The target is a transposase IS200-like domain-containing protein from Prolixibacter.

Target sequence: MGQSLAKLYIHLTFGTKNRAPSIIPALKPKLEVFIDGILEKLESPSIHTHVDPDHMHILFSLSKDQALATVVKAIKEQSTQWMKEQGIDAFAWQTGYAAFTVSSSNVDYLKKYILNQQEHHQKISFREEVEEFIKQYQILEYDGEYFWN

Starting nanobody, numbered sequentially along the chain: QVQLQESGGGLEQAGDSLRLSCAASGLTVSENSMGWFRQAPGKEREFVAYITGYRGSKYYTNSVKGRFTISRDNAKNTVYLQMNSLKPEDTAVYYCARALLFFGRVVATGDDYWGQGTQVTVSS

This is the structural model for those sequences.
Amino acid sequence: MGQSLAKLYIHLTFGTKNRAPSIIPALKPKLEVFIDGILEKLESPSIHTHVDPDHMHILFSLSKDQALATVVKAIKEQSTQWMKEQGIDAFAWQTGYAAFTVSSSNVDYLKKYILNQQEHHQKISFREEVEEFIKQYQILEYDGEYFWN
Amino acid sequence: QVQLQESGGGLEQAGDSLRLSCAASGLTVSENSMGWFRQAPGKEREFVAYITGYRGSKYYTNSVKGRFTISRDNAKNTVYLQMNSLKPEDTAVYYCARALLFFGRVVATGDDYWGQGTQVTVSS
Repeated sequence: MGQSLAKLYIHLTFGTKNRAPSIIPALKPKLEVFIDGILEKLESPSIHTHVDPDHMHILFSLSKDQALATVVKAIKEQSTQWMKEQGIDAFAWQTGYAAFTVSSSNVDYLKKYILNQQEHHQKISFREEVEEFIKQYQILEYDGEYFWN
Repeated sequence: QVQLQESGGGLEQAGDSLRLSCAASGLTVSENSMGWFRQAPGKEREFVAYITGYRGSKYYTNSVKGRFTISRDNAKNTVYLQMNSLKPEDTAVYYCARALLFFGRVVATGDDYWGQGTQVTVSS
């Protein structure tokens, strides 16, 4: 059997339903560890998982044997159940998600400058960042009235 | 070899305007996202303004929105920061750099490419 080689870096992001700030600060590091565990079991290890009160971002290495949608579904379903077990009874993610490829050189920069330094700068809003990537990747089917529901 | 040269700083009074320039060689400003950063004495360097390399979308830290404008001139391979309605808290050394937007943050990605910066001082 021959060797198949792939390295697929994915920036995955989505928010809570209606942007509810339901991910309270005390749960942030626990949820990040829980999500990292899901990704490890799917052979798609996280490089960095970052949770904010109303959305999240994950940079991960997608397994060549996993469909992106399968990974996203596992994250959403299992983290929803976990959040409810932590007492956030009405927790829900938005229906959709956004995912973008990341070049290996940008991953190297992220490891060096963002992930290791853990700097806090003024943030670009979640919606602004997603819309910028949609322009950059030329995702023509984007419908802002539909996607954010 | 990438070189970034900031210029245009000076001593200004509150309410004045100033335009900074960042001349680049060794990278193409229309193909790279670029940012302005500033560092006041005793503080960490902070993000000020960002322009994307693809479509030229512009983003600003909250304290400068409505007062500062980032722009570029692709023919001169130069990025600008127009600073209007200057305040004493804008006093800092200003740097330009290649930047990356990721996880809601704008981060300078050219530690090996930082210029000398240009001092902006705003008196009351």

All structures and outcomes here were computed rather than measured, with each effect judged by comparing predicted interfaces.

## Mutant 1

Gly53→Leu in the binder's CDR2 was paired with Leu101→Ile in CDR3. Gly53 had no consistent partner, while Leu101 lay against target Ile124, Glu129 and Glu132. Predicted binding improved greatly, and both substitutions were kept. Ile101 held the same contacts, while Leu53 rested on target Lys135 and hydrogen-bonded to Glu132 through its backbone. These additions may explain the gain, though neither substitution was tested alone.

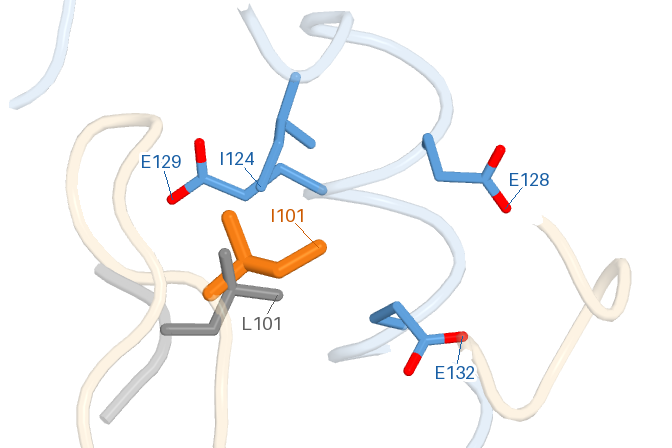
Leu101→Ile, with the old side chain gray, the new one orange, and target Ile124, Glu128, Glu129 and Glu132 blue. Throughout, dashed lines are the polar contacts of just the one model drawn; some don't hold up in repeat predictions, and the text doesn't count them.

## Mutant 2

Ile101→Leu restored the leucine beside target Ile124, and Gly104→Trp replaced a glycine whose backbone bonded to target Glu129. The modelled interaction became far weaker, with no reliable placement of the binder. The loop may have lacked room for tryptophan or needed glycine's backbone freedom.

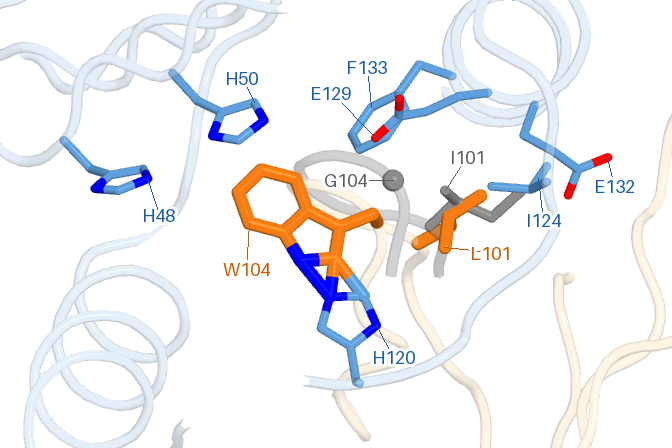
Gly104→Trp and Ile101→Leu, with target His48, His50, Ile124 and Glu129.

## Mutant 3

Thr52→Ser trimmed a side chain touching target Glu128 and Glu132, and Leu53→Gly removed the one on Lys135. The pair was predicted to destabilize the complex severely. The binder's position became uncertain, perhaps because CDR2 lost packing while gaining flexibility.

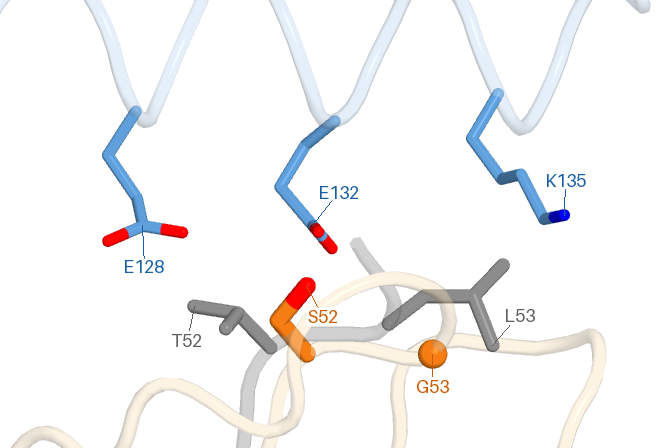
Thr52→Ser and Leu53→Gly laid onto the earlier pose, with target Glu128, Glu132 and Lys135.

## Mutant 4

Tyr54→Leu and Phe102→Thr removed two aromatic rings. Tyr54 had touched target Glu131, Lys135 and Tyr142, and Phe102 had sat among target His11, Leu59, Leu110 and Ile114. Predicted binding fell sharply, and no dependable arrangement emerged. Small, polar threonine probably suited that largely hydrophobic patch poorly, although the two effects could not be separated.

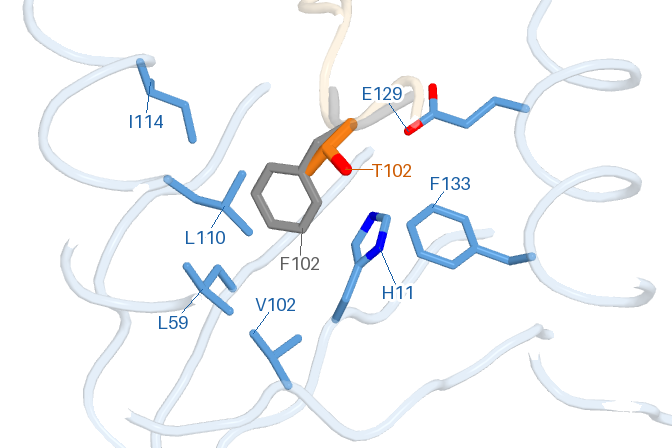
Phe102→Thr laid onto the earlier pose, with target His11, Leu59, Leu110 and Ile114.

## Mutant 5

Tyr50→Val replaced a CDR2 residue that hydrogen-bonded to target Glu132. Predicted binding was essentially unchanged, and mutant 1 remained the best design so far. Val50 made no lasting contact, suggesting that the bond was dispensable.

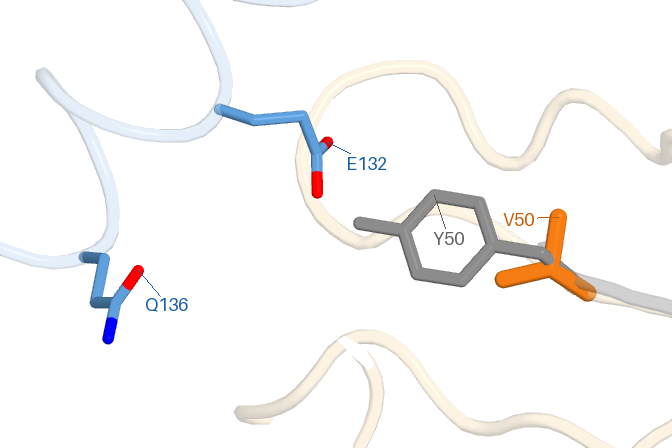
Tyr50→Val, with target Glu132 and Gln136.

## Mutant 6

Tyr54→Glu changed the residue beside target Glu131 and Glu132, while Val107→Thr altered a CDR3 contact with target Tyr109, Leu110 and Tyr113. Together they were expected to reduce affinity greatly, and the binder could not be placed with confidence. Repulsion between acidic groups, a hydroxyl against a hydrophobic surface, or both could have been responsible.

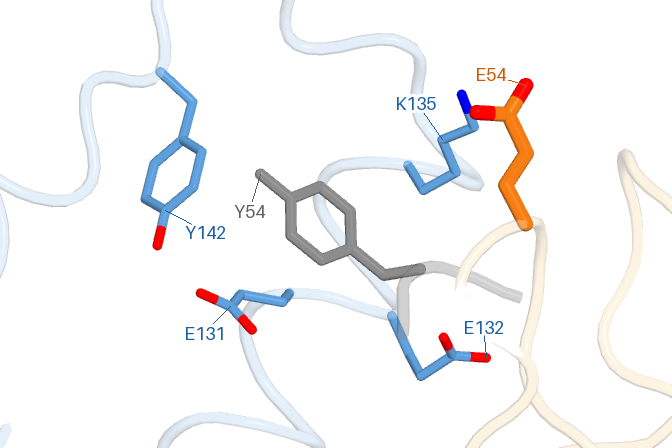
Tyr54→Glu laid onto the earlier pose, with target Glu131, Glu132, Lys135 and Tyr142.

## Mutant 7

Tyr50→Asp again replaced the tyrosine bonded to target Glu132. It was predicted to impair binding severely, leaving no trustworthy pose. Since valine had been tolerated, the likely cause was negative charge near Glu132 rather than loss of the bond.

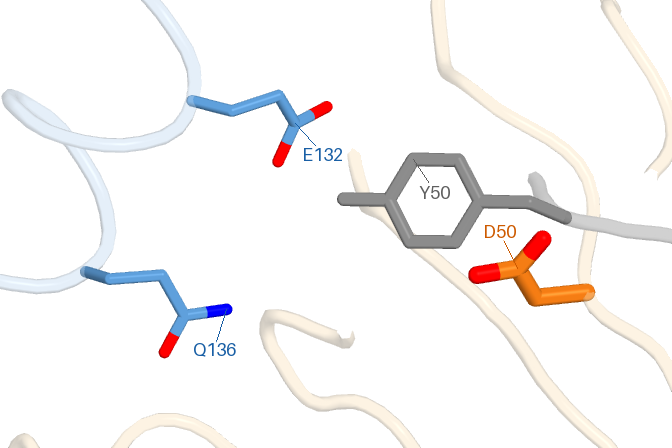
Tyr50→Asp, with target Glu132 and Gln136.

## Mutant 8

Thr52→Ile enlarged the residue against target Glu128 and Glu132, and Ala99→Leu enlarged a CDR3 residue that grazed target Gln136. The modelled interaction got weaker. The binder shifted, Ile52 only brushed Glu132, Leu99 found no steady partner, and binder Tyr50 lost its hydrogen bond. Extra nonpolar bulk may have fitted poorly beside the glutamates.

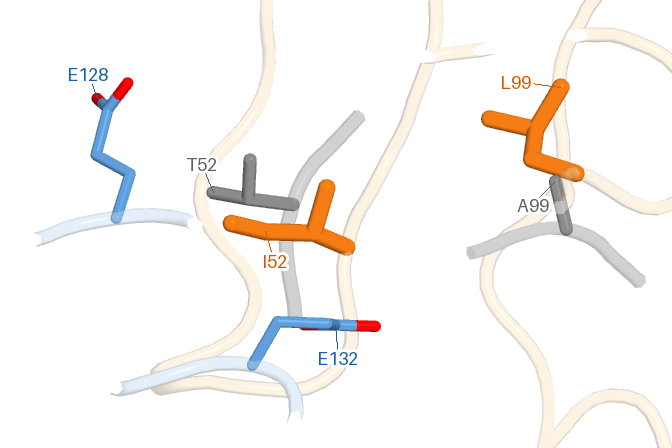
Thr52→Ile and Ala99→Leu, with target Glu128 and Glu132.

## Mutant 9

Tyr50→Val and Tyr54→Val replaced the tyrosine bonded to target Glu132 and the one against Glu131, Lys135 and Tyr142. The pair was predicted to stabilize the complex and became the best design so far. Val54 touched target Glu131, Glu132 and Lys135 and retained the backbone bond to Glu132, while binder Asn62 gained a bond to target His120. Tyr50→Val alone had been neutral, so compact Val54 probably helped seat the loop, perhaps in concert with Val50.

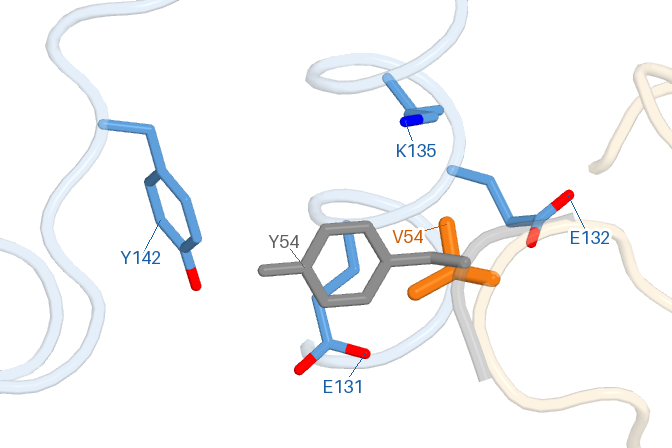
Tyr54→Val, with target Glu131, Glu132, Lys135 and Tyr142.

## Mutant 10

Thr52→Ser was combined with Ala108→Pro in CDR3. Thr52 had packed against and bonded to target Glu128, and the Ala108 backbone had bonded to target Tyr109. Predicted binding was greatly reduced. Both bonds survived and Pro108 reached target Tyr113, but binder Asn62 lost its hold on target His120, which may have mattered more.

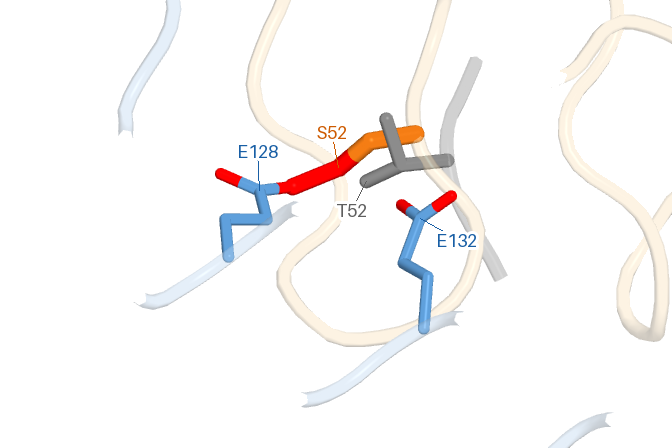
Thr52→Ser, with target Glu128 and Glu132.

## Mutant 11

Thr52→Ser alone removed a methyl group from the residue against target Glu128. This was expected to reduce affinity. Ser52 bonded to both Glu128 and Glu132, but packing on Glu128 disappeared, as did some contacts between binder Asn62 and target His120. Threonine's branch may have helped orient the binder. The larger loss in mutant 10 suggested an additional cost from proline.

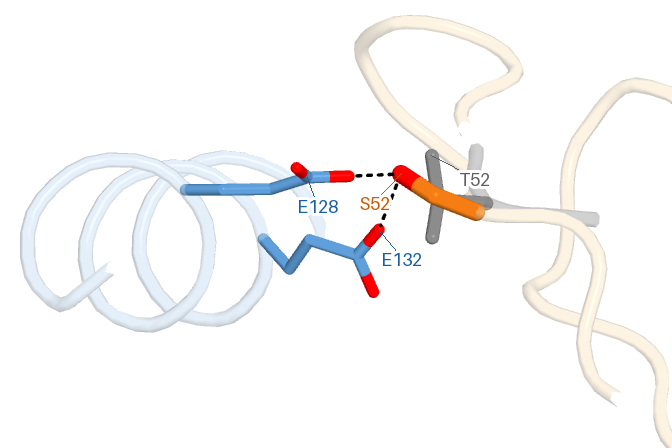
Thr52→Ser, shown beside target Glu128 and Glu132.

## Mutant 12

Thr52→Val removed the hydroxyl beside target Glu128, and Ile101→Lys put a charge where isoleucine had met target Ile124, Glu129 and Glu132. The modelled interaction weakened drastically, and no convincing pose remained. Although lysine might seem suited to acidic neighbours, losing isoleucine's packing or threonine's hydrogen bond may have outweighed any attraction.

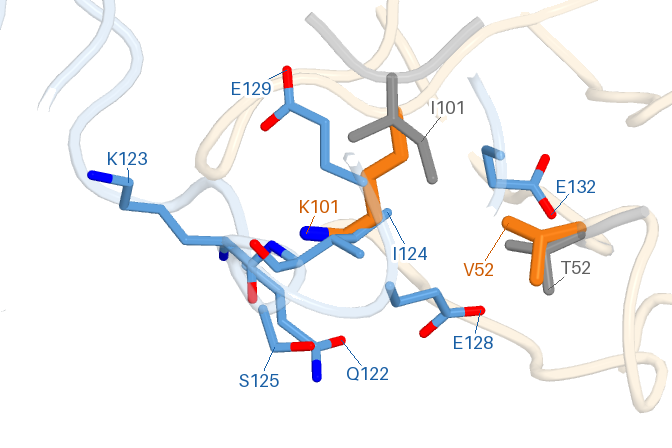
Ile101→Lys and Thr52→Val laid onto the earlier pose, with target Ile124, Glu128, Glu129 and Glu132.

## Mutant 13

Arg55→Pro in CDR2 came with Gly110→Val in CDR3. Arg55 had touched target Glu128 and formed a salt bridge with Glu131, despite nearby Arg127, while the Gly110 backbone had bonded to target Asn106. The pair was predicted to destabilize the complex greatly. The binder moved, and neither new residue held a contact. The missing salt bridge and tighter backbone constraints were both plausible causes.

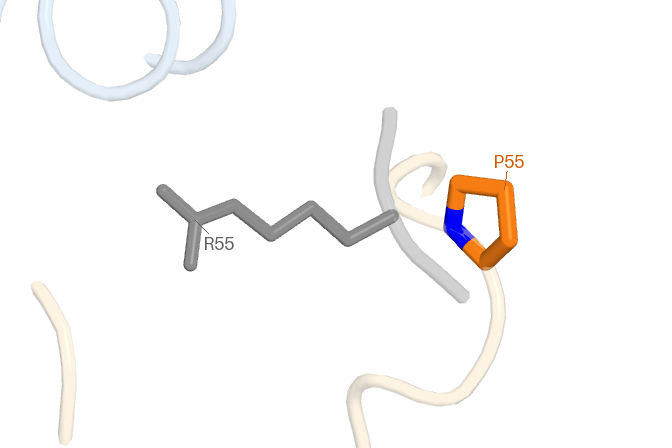
Arg55→Pro, with the old binder laid onto the new pose.

## Mutant 14

Ile101→Leu alone reshaped the side chain against target Ile124, Glu129 and Glu132. Predicted binding held steady, and isoleucine was retained. Leucine kept all three contacts and added target Glu128. Either isomer seemed to fit, pointing to Leu53 for the gain in mutant 1 and Trp104 for the loss in mutant 2, although the backgrounds differed.

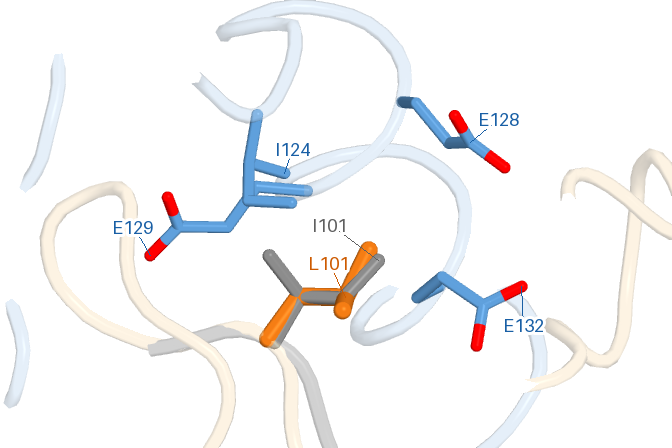
Ile101→Leu, with target Ile124, Glu128, Glu129 and Glu132.

## Mutant 15

Ala99→Gly pared back a residue that scarcely reached target Gln136. Expected affinity stayed about the same, and the substitution was not kept. Gly99 had no persistent contact, so the alanine methyl probably contributed little.

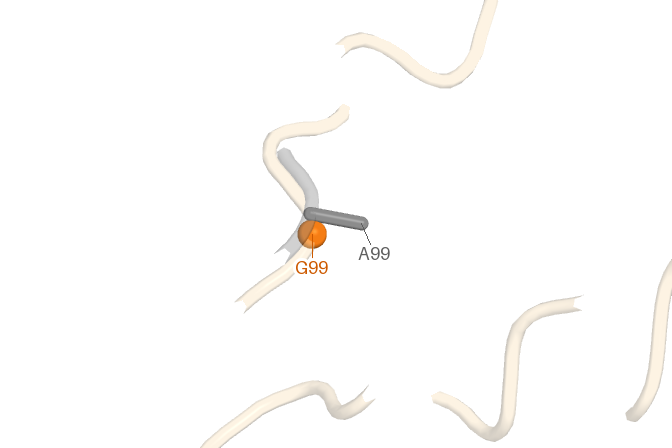
Ala99→Gly, with no target residue near enough to draw.

## Mutant 16

Phe103→Ile replaced a CDR3 ring lying against target His48, His50, His57, Ile58, Leu59 and Ile114. The substitution was expected to enhance affinity and was carried forward. Ile103 packed only against His50 and His57 and preserved the backbone bond to target Glu129, so local contacts did not explain the gain. The smaller residue may have let the loop resettle, since binder Thr109, Gly110 and Asp111 gained hydrogen bonds to target Asn106, Ser105 and Ser103, respectively.

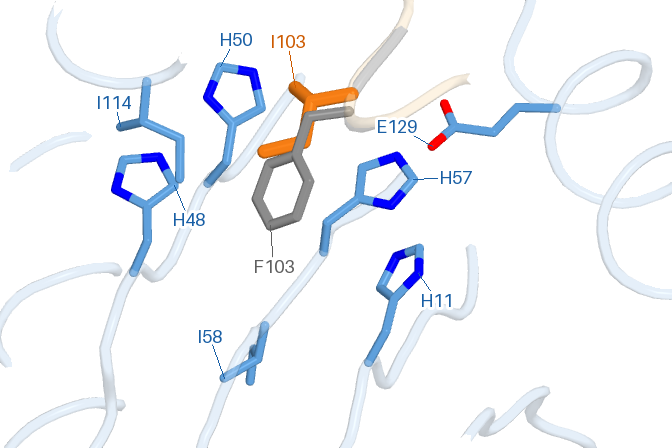
Phe103→Ile, with target His48, His50, His57 and Glu129.

## Mutant 17

Ser57→Thr altered a CDR2 residue bonded to target Glu128, and Leu100→Met a CDR3 residue skimming target Asn106, Leu110 and Gln136. The modelled interaction was about as strong as before, and neither was kept. Thr57 preserved the bond and Met100 settled against Leu110, a gain perhaps offset by binder Thr109 losing its bond to Asn106.

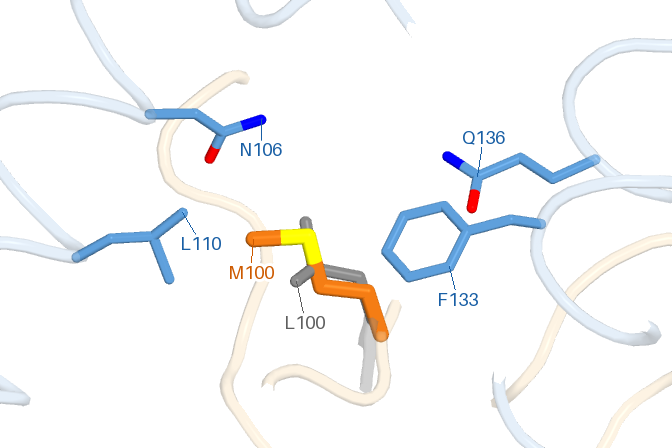
Leu100→Met, with target Asn106, Leu110, Phe133 and Gln136.

## What the predictions favored

Mutant 16 was the best overall, with predicted binding far stronger than at the start. It carried Tyr50→Val, Gly53→Leu, Tyr54→Val, Leu101→Ile and Phe103→Ile.

Final sequence: QVQLQESGGGLEQAGDSLRLSCAASGLTVSENSMGWFRQAPGKEREFVAVITLVRGSKYYTNSVKGRFTISRDNAKNTVYLQMNSLKPEDTAVYYCARALIFIGRVVATGDDYWGQGTQVTVSS

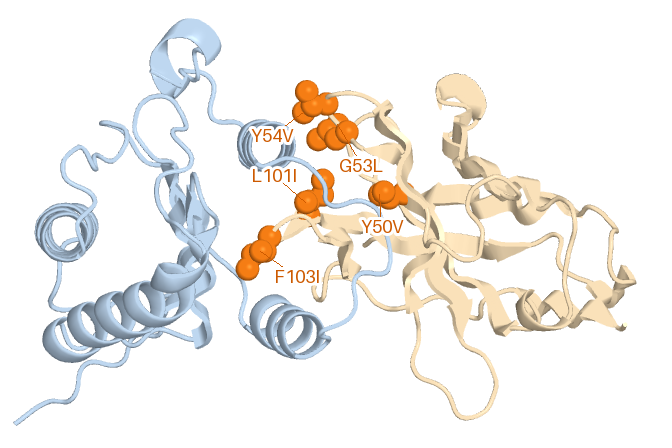
The final complex, with the target pale blue, the binder pale orange, and side chains that differ from the start as orange spheres.

Against target Glu128, Glu131, Glu132 and Lys135, the predictions favored a CDR2 with a small, branched, hydroxyl-bearing threonine at 52, aliphatic Leu53 and Val54, and probably a positive charge at 55. In CDR3 they favored isoleucine or leucine at 101 against target Ile124, and isoleucine over phenylalanine at 103. Hydrophobic Phe102 and Val107 near target Leu110, and backbone-bonding glycines at binder positions 104 and 110, also carried the interface, though these were only changed in paired substitutions.

The predictions disfavored aspartate at binder position 50 and serine at 52. Less certainly, they argued against an acid at 54, a charge at 101, polar residues at 102 or 107, bulk at 104 or 110, and proline at 55 or 108.